# Fitting a nanobody to a DUF5666 domain-containing protein

How does a binder grip a surface where oily and charged side chains lie side by side? Covering the oily groups is favorable, but any polar group that loses its water needs a new partner. Our target, a DUF5666 domain-containing protein from Pseudomonadota, poses this problem to a 118-residue nanobody.

Target sequence: MKRLSLAVIAAGVLTLPAWGHHSHGNYTMTEYVNLEGTVTELHWINPHIWIYLEVTDESGESAIWALEAAGASGLARQGITQDMVQAGDKISVRCHHLRDRSNGCLLGFLTPEGGEEREWD

Starting nanobody: QVQLVESGGGLVQAGGSLRLSCAASGSISSISVMGWYRQAPGKERELVAAIKLRIGITYYADSVKGRFTISRDNAKNTVYLQMNSLKPEDTAVYYCAALEGRYGYEYWGQGTQVTVSS

A model of the two together, with the target as the first chain:
């Protein structure tokens, strides 16, 4: 039995859960990129909400993007409520991509399918 | 067209304070984000602080949290960077930047030098 293979698998799994604690200095605050996809998970929390978006490219390959936005209390005061975006919904966003170009984005604007664009951060 | 003019840079002793100003003019009604970036010799330009103008939420690099504060005036044409507890490592050219929210155009000032002596 080769024990090296087990350690590599475990290390790969441990790197995924840290995404939600990413530093804000790592976003490119001078650009918007456009993403479109299906919401897979949403965390309606303070100080920042998190939306996980499945984005499928033209080749049919999918990736999960972690979208950070304003906190739940702040959004609610602006009339943006938890029920406006749910798992399974299709949305379009314009957001600030991570500087390293990995699958993370800080929201600027969000448009629900058939709905109006609003500023979520 | 948006024009950004920085001011307030200079030489200061370690532990001191400076306040940078960025005045925006031109077609500024749709600017969504303003911020400060810095570039030290031999290093890449990095975010220092940014502010979302409609909502007022602020973002900071980890290296400046607790020491620097970004703010804006009531007229929303000028943003400030209050820099406290300055360190020699803060020495850089500081640039103001703006991101337009409708079309995504970015604008840059010409920069202001900040030098922190030990």
């Amino acid at each position: 039995m080769k024990r090296l293979s087990l350690a590599v698998i475990a290390a790969g799994v441990l790197t995924l859960p840290a995404w939600g604690h990413h530093s804000h200095g790592n976003y490119t605050m001078t650009e918007y990129v456009n993403l479109e996809g299906t919401v897979t998970e949403l965390h309606w929390i303070n100080p920042h909400i998190w939306i996980y978006l499945e984005v499928t490219d033209e080749s049919g390959e999918s990736a999960i993007w972690a979208l950070e936005a304003a906190g739940a209390s702040g959004l609610a005061r602006q009339g943006i409520t938890q029920d406006m975006v749910q798992a399974g919904d299709k949305i379009s966003v314009r957001c600030h991509h991570l500087r390293d170009r990995s699958n993370g984005c800080l929201l600027g604007f969000l448009t629900p399918e058939g709905g109006e664009e609003r500023e979520w951060d | 067209q948006v024009q950004l003019v920085e001011s307030g840079g200079g030489l200061v002793q370690a532990g001191g304070s400076l306040r940078l100003s960025c005045a925006a003019s031109g077609s500024i009604s749709s600017i969504s984000v303003m911020g400060w970036y810095r570039q030290a010799p031999g290093k890449e330009r990095e975010l220092v602080a940014a502010i979302k103008l409609r909502i007022g939420i602020t973002y900071y690099a980890d290296s400046v949290k607790g020491r620097f504060t970004i703010s804006r005036d009531n007229a929303k044409n000028t943003v400030y960077l209050q820099m406290n507890s300055l360190k020699p490592e803060d020495t850089a050219v500081y640039y103001c930047a703006a991101l337009e929210g409708r079309y995504g155009y970015e604008y840059w000032g010409q920069g202001t030098q900040v030098t922190v002596s030990s």

All structures and outcomes here are computed predictions, and none has been measured in an experiment. Numbering runs sequentially along each chain and follows no antibody scheme. Every mutation is in the binder, and each mutant is made from and compared with the current lead, the best design so far.

## CDR3 and CDR2 across the loops and strands

Binder L99, in CDR3, rests against target loop residues T30, E31 and Y32. Binder G104 grazes target Y32, and binder Y103 has no steady contact. Is L99F/Y103R/G104S predicted to bind more strongly than the starting design? No, it is predicted to be far weaker. No reliable pose emerges. Phenylalanine may crowd the loop, but the mutations cannot be judged separately.

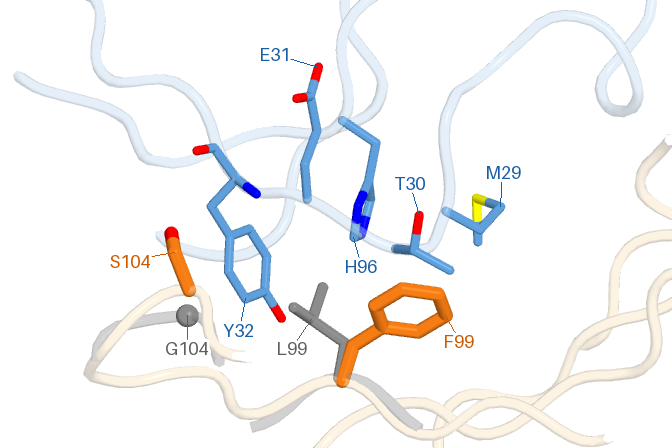
L99F and G104S are overlaid on the lead's pose near target T30, E31 and Y32, with old side chains gray, new ones orange and target residues blue. The close-ups each come from a single predicted structure, whose polar contacts are dashed; some don't hold up in repeat predictions, and the text doesn't count them.

In CDR2, binder K52 touches target M29, H96 and D121, forms a salt bridge with D121 and hydrogen-bonds to the backbone of target L107. Binder I57 meets target A70, and binder E100 skims target Y32. If K52R/I57V/E100I were built, would it beat the current lead? Probably not; it is predicted to fall far short. Its placement becomes uncertain. Arginine keeps the charge, but its broad tip may not fit where lysine does, and the other mutations may contribute.

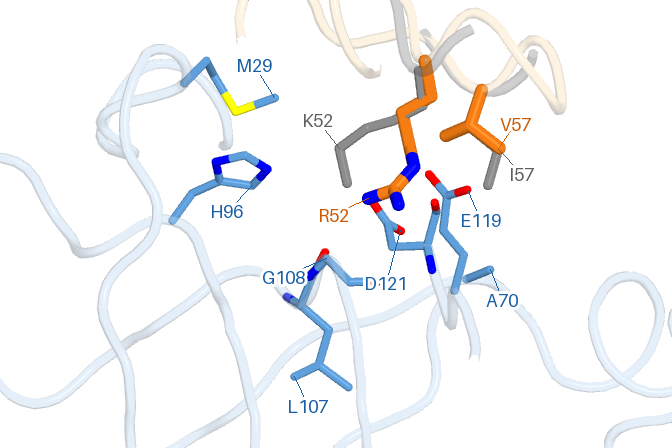
K52R and I57V are overlaid on the lead's pose near target A70, L107 and D121.

L99F/Y103R/Y105L replaces the leucine lying on target T30, E31 and Y32, plus two tyrosines without steady contacts. In what direction, if any, would binding move? Sharply downward, by prediction. There is again no dependable pose, which casts suspicion on the recurring L99F/Y103R pair without isolating either mutation.

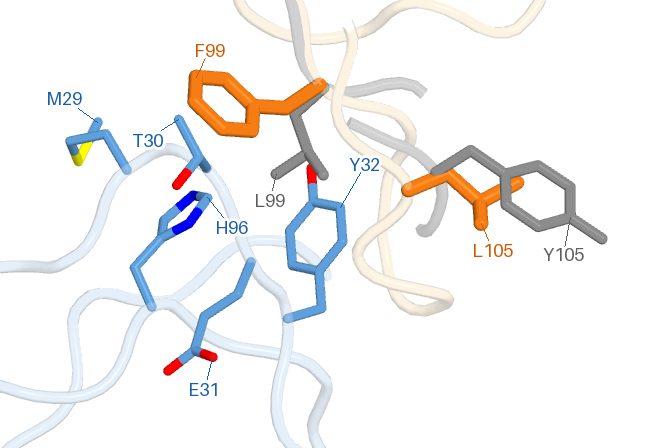
L99F and Y105L are placed on the lead's pose beside target T30, E31 and Y32.

L99R changes only that loop-facing leucine. Would you call it affinity-enhancing, affinity-reducing or affinity-neutral? It is predicted to be strongly affinity-reducing. The complex cannot be placed with confidence. Leucine probably covers the carbon-rich parts of the target loop, a job poorly suited to a long, charged side chain.

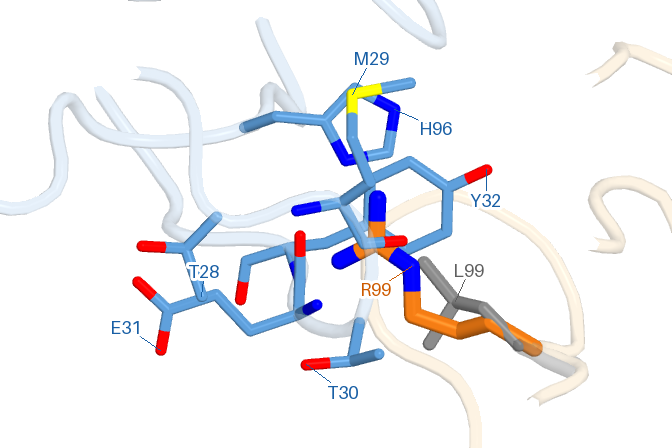
L99R is overlaid on the lead's pose beside target residues T28 to Y32.

K52F puts a ring in place of the lysine that links target D121 and the L107 backbone. Is this neutral for binding? No, it is predicted to be highly detrimental. No convincing pose remains. Phenylalanine offers neither a charge nor a side-chain hydrogen-bond donor, so it would likely leave those target oxygens unpartnered.

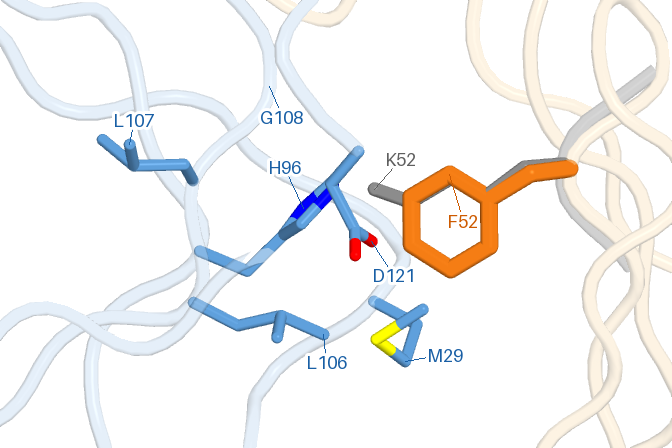
K52F is set on the lead's pose near target M29, L107 and D121.

Binder R54 forms a salt bridge with target E119. Binder Y59 lies against target M29 and L106 and hydrogen-bonds to D121, while the backbone of binder G101 bonds to target R94. With R54K/Y59W/G101T, is binding predicted to drop? Yes, steeply. The pose is unresolved, so the cause is open, though tryptophan lacks the hydroxyl that tyrosine can offer target D121.

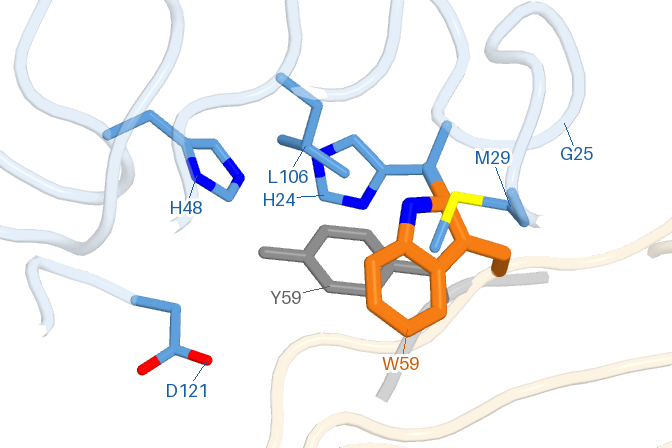
Y59W is shown with target H24, M29, L106 and D121.

K52R/Y59H/G101R alters the lysine and tyrosine that bond to target D121, and the glycine that bonds to target R94. Is this mutant a stronger binder? No, it is computed to be much weaker. It finds no clear pose, perhaps because several polar links are disturbed together.

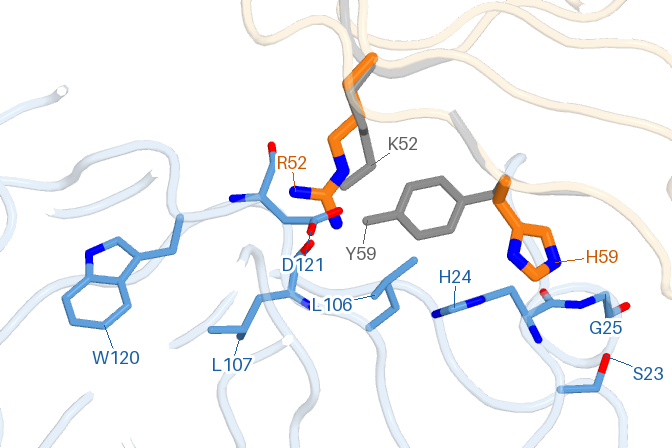
K52R and Y59H are overlaid on the lead's pose near target L106, L107 and D121.

## Around target T30, R94 and D121

Binder A97 only brushes target T30, and binder R102 only brushes target R94. Binder E106 sits against target T30 and hydrogen-bonds to it. If A97M/R102S/E106N were built, would it beat the current lead? Most likely, yes: it is predicted to bind better and becomes the lead.

Binder M97 now nestles against target T30, and binder N106 bonds to that threonine's backbone. Binder S102 stays marginal, and binder K52 loses its contact with target H96. Methionine may fill space that alanine leaves empty, but the gain belongs to the whole set, and all three mutations carry forward.

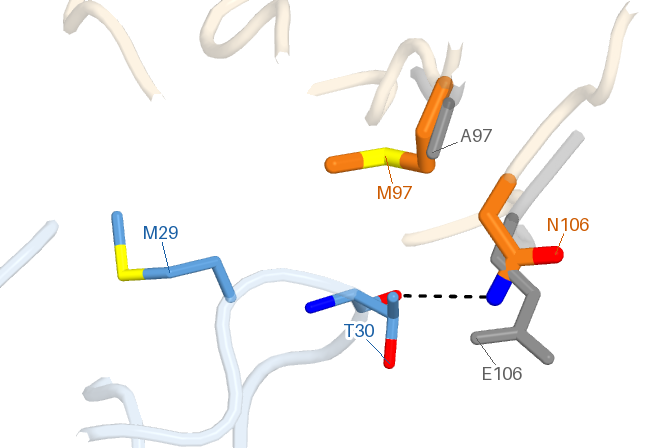
A97M and E106N are shown beside target M29 and T30.

In this lead, binder K52 still touches target M29 and bonds to D121 and the L107 backbone. Which way, if any, would K52F move binding now? Far downward, the prediction says. Once more there is no trustworthy pose. The same result in two backgrounds suggests that the lysine's polar bonds are central.

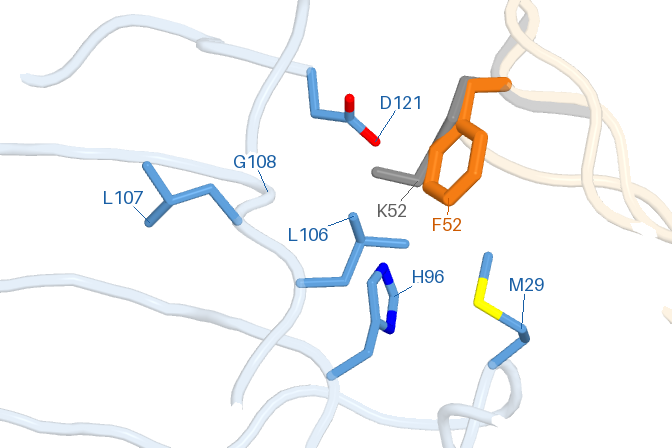
K52F is overlaid on the lead's pose among target M29, H96, L107 and D121.

L99P swaps the leucine against target T30, E31 and Y32 for proline. Does it enhance affinity, reduce it or leave it alone? It greatly reduces predicted affinity. No settled pose is found. Proline has less reach and restricts the backbone, either of which could spoil the fit of CDR3.

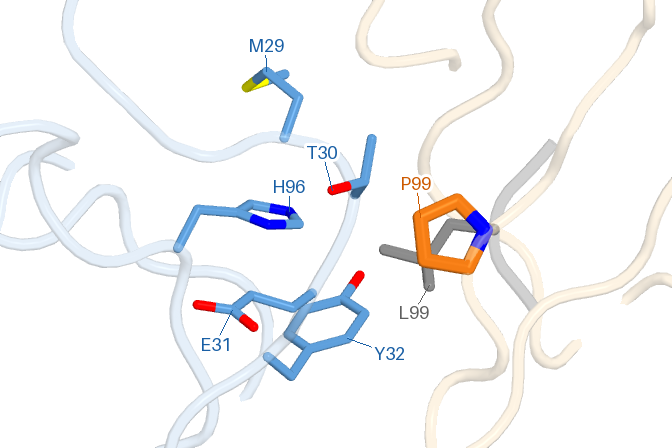
L99P is shown beside target T30, E31 and Y32.

S102T adds a methyl group to a residue that scarcely reaches target R94. Is the change neutral? No, it is predicted to be beneficial, and T102 joins the current lead. Threonine touches target R94 just as faintly, so its contacts do not explain the gain. Its branched side chain might steady the CDR3 loop.

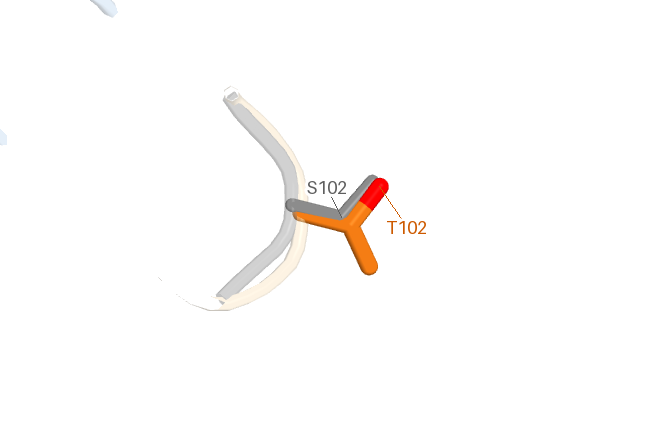
S102T is shown with no target residue close enough to draw.

## Binder Y59 and the CDR3 loop

Binder Y59 now lies against target H24, M29 and L106 while bonding to D121. Binder G101 bonds through its backbone to target R94, which binder T102 grazes. With Y59R/G101L/T102H, is binding predicted to drop? Yes, by a large margin. The arrangement of the complex is uncertain. Losing the tyrosine ring or glycine's flexibility could be responsible, as could the new histidine.

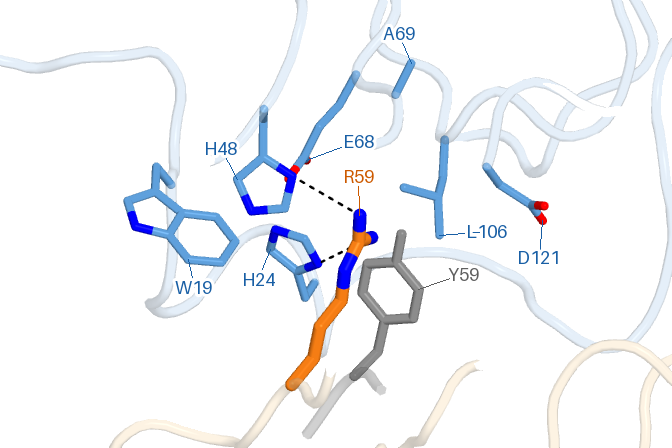
Y59R is shown with target H24, E68, L106 and D121.

Y59R/E100V/G101S changes the same tyrosine and glycine, along with the glutamate that skims target Y32. Is this mutant stronger than the current lead? No, it is predicted to be far weaker. It too lacks a reliable pose. Serine is small, but if position 101 needs a backbone shape peculiar to glycine, any side chain could hurt. The accompanying mutations leave that unproven.

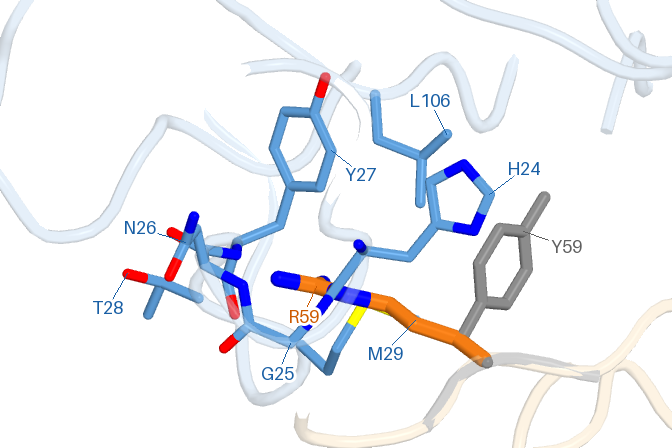
Y59R is overlaid on the lead's pose near target H24, M29 and L106.

Y59Q replaces only the tyrosine that spans target H24, M29, L106 and D121. If built, would it outdo the current lead? Probably not; it is expected to fall short. Glutamine bonds to the backbone of target G25 and touches G25, Y27, M29 and L106. However, the bond to target D121 is gone, and binder L47 loses touch with target M29. The new contacts apparently do not repay those losses.

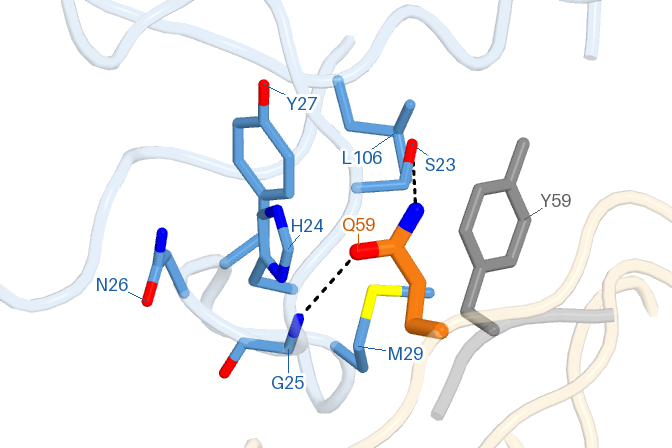
Y59Q is shown with target G25, Y27, M29 and L106.

L99G/G101S/N106T changes the leucine on the target loop, the glycine bonded to target R94 and the asparagine bonded to the backbone of target T30. Where would binding go, if anywhere? Steeply downward, as modelled. No firm pose results. Removing the leucine side chain is a plausible cause, given the single mutations there, though it is not isolated here.

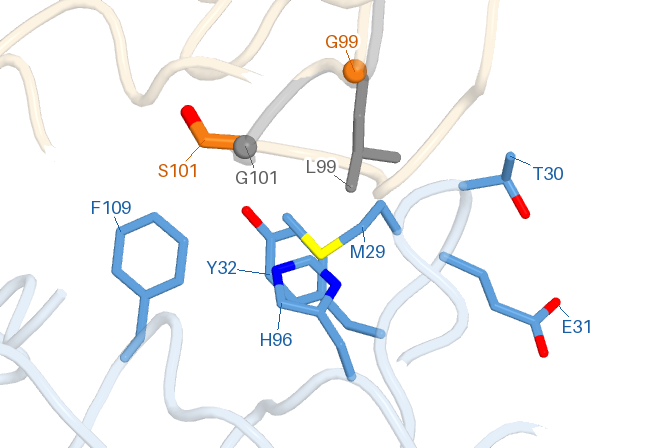
L99G and G101S are placed on the lead's pose near target T30, Y32 and F109.

Y59H puts a smaller ring where tyrosine meets target H24, M29, L106 and D121. Is it affinity-enhancing, reducing or neutral? The prediction is affinity-reducing. Histidine keeps the contact with target L106 and the bond to D121 but no longer reaches H24 or M29, although binder M97 picks up contact with target M29. Taken with the glutamine result, this suggests that the position benefits from both broad packing and the hydrogen bond.

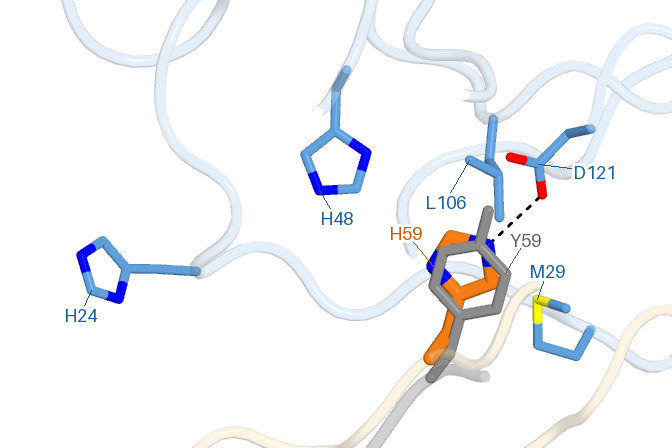
Y59H is shown with target H24, M29, L106 and D121.

## CDR1 and CDR3 beside target Y32

Binder S32 hydrogen-bonds to target Y32, binder V33 lightly touches target M29, Y32 and H96, and binder G101 bonds to target R94. Is S32K/V33L/G101D neutral for binding? No, it is predicted to be severely detrimental.

Binder L33 now meets target M29, binder D101 keeps the backbone bond and touches target F109, and binder D62 gains a bond to target S23. But binder K32 has no steady partner, and CDR2 loosens: A50 loses target M29, K52 its bond to target L107, and R54 its packing against target E119. The nanobody may have shifted, gaining contacts at the cost of more valuable ones.

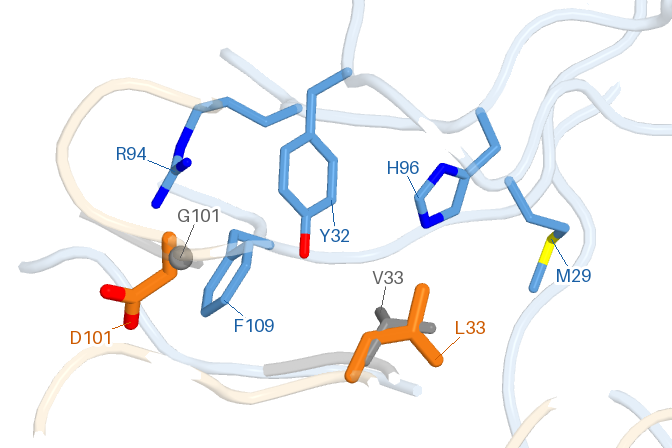
V33L and G101D are shown with target M29, Y32, R94 and F109.

Suppose L99H replaces the leucine against target T30, E31 and Y32. Is binding predicted to drop? Yes, heavily. No credible pose is found. A flat, polar ring presumably cannot reproduce the fit of a branched hydrocarbon, in keeping with the other replacements here.

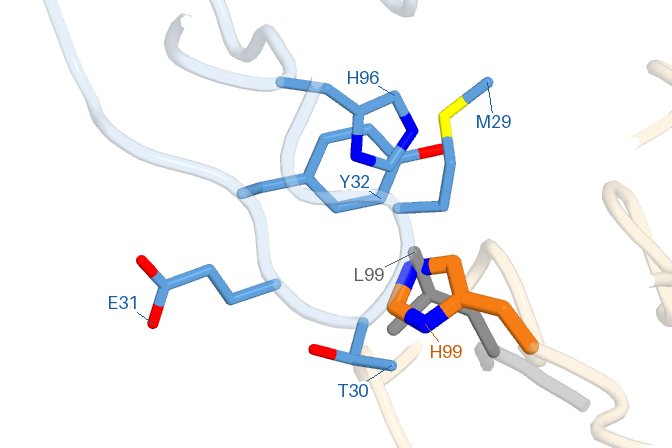
L99H is shown beside target T30, E31 and Y32.

S32N/M97A/N106D changes the serine bonded to target Y32 and the methionine and asparagine that engage target T30. Is this mutant a stronger binder than the current lead? No, it is predicted to be much weaker. Its pose is indeterminate. Alanine probably gives up the methionine's packing, and aspartate brings back a negative charge, but the longer side chain at binder position 32 may matter too.

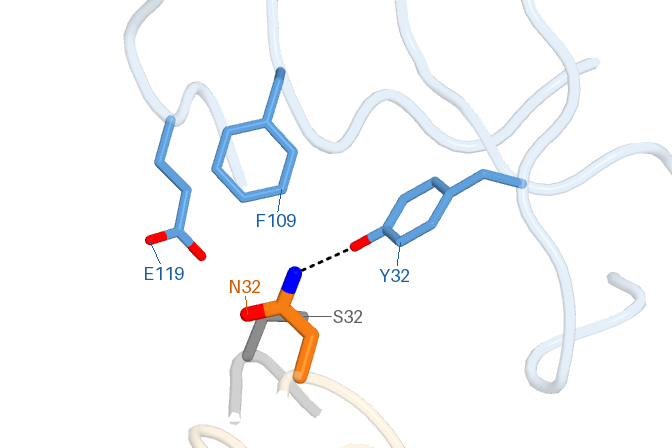
S32N is shown with target Y32, F109 and E119.

## The whole interface

The best design overall is the lead produced by S102T. It differs from the start by A97M/R102T/E106N and is predicted to bind better, with a confidently modelled interface.

Final nanobody: QVQLVESGGGLVQAGGSLRLSCAASGSISSISVMGWYRQAPGKERELVAAIKLRIGITYYADSVKGRFTISRDNAKNTVYLQMNSLKPEDTAVYYCMALEGTYGYNYWGQGTQVTVSS

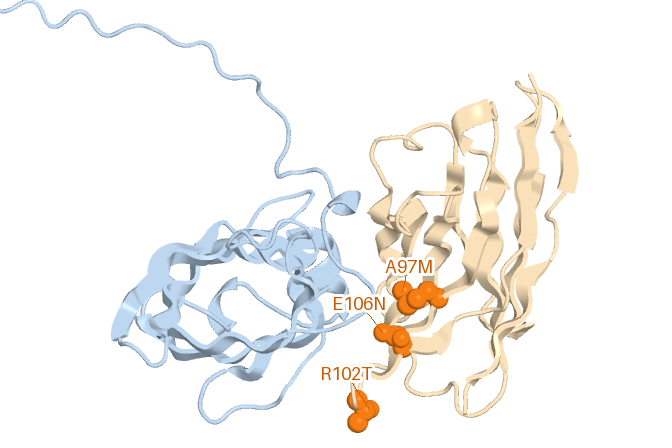
The final complex is shown with the target pale blue, the binder pale orange and the side chains that differ from the start as orange spheres.

What does this target want from a binder? The predictions favor a lysine at binder position 52 to pair with target D121 and the L107 backbone, and a leucine at 99 to cover target T30, E31 and Y32. At 59 they favor tyrosine, which packs against target H24, M29 and L106 while bonding to D121. Single mutations support all three choices, as well as threonine over serine at 102. Methionine at 97 and asparagine at 106 appear to suit target T30, though they are favored only as part of a set.

The predictions argue against phenylalanine at 52, against arginine, histidine or proline at 99 and, less severely, against glutamine or histidine at 59. Keeping binder S32, R54 and G101 for their bonds to target Y32, E119 and R94 also looks prudent, although each is changed only alongside other residues. New contacts are not favored when they cost the binder its existing hold around target M29 and D121.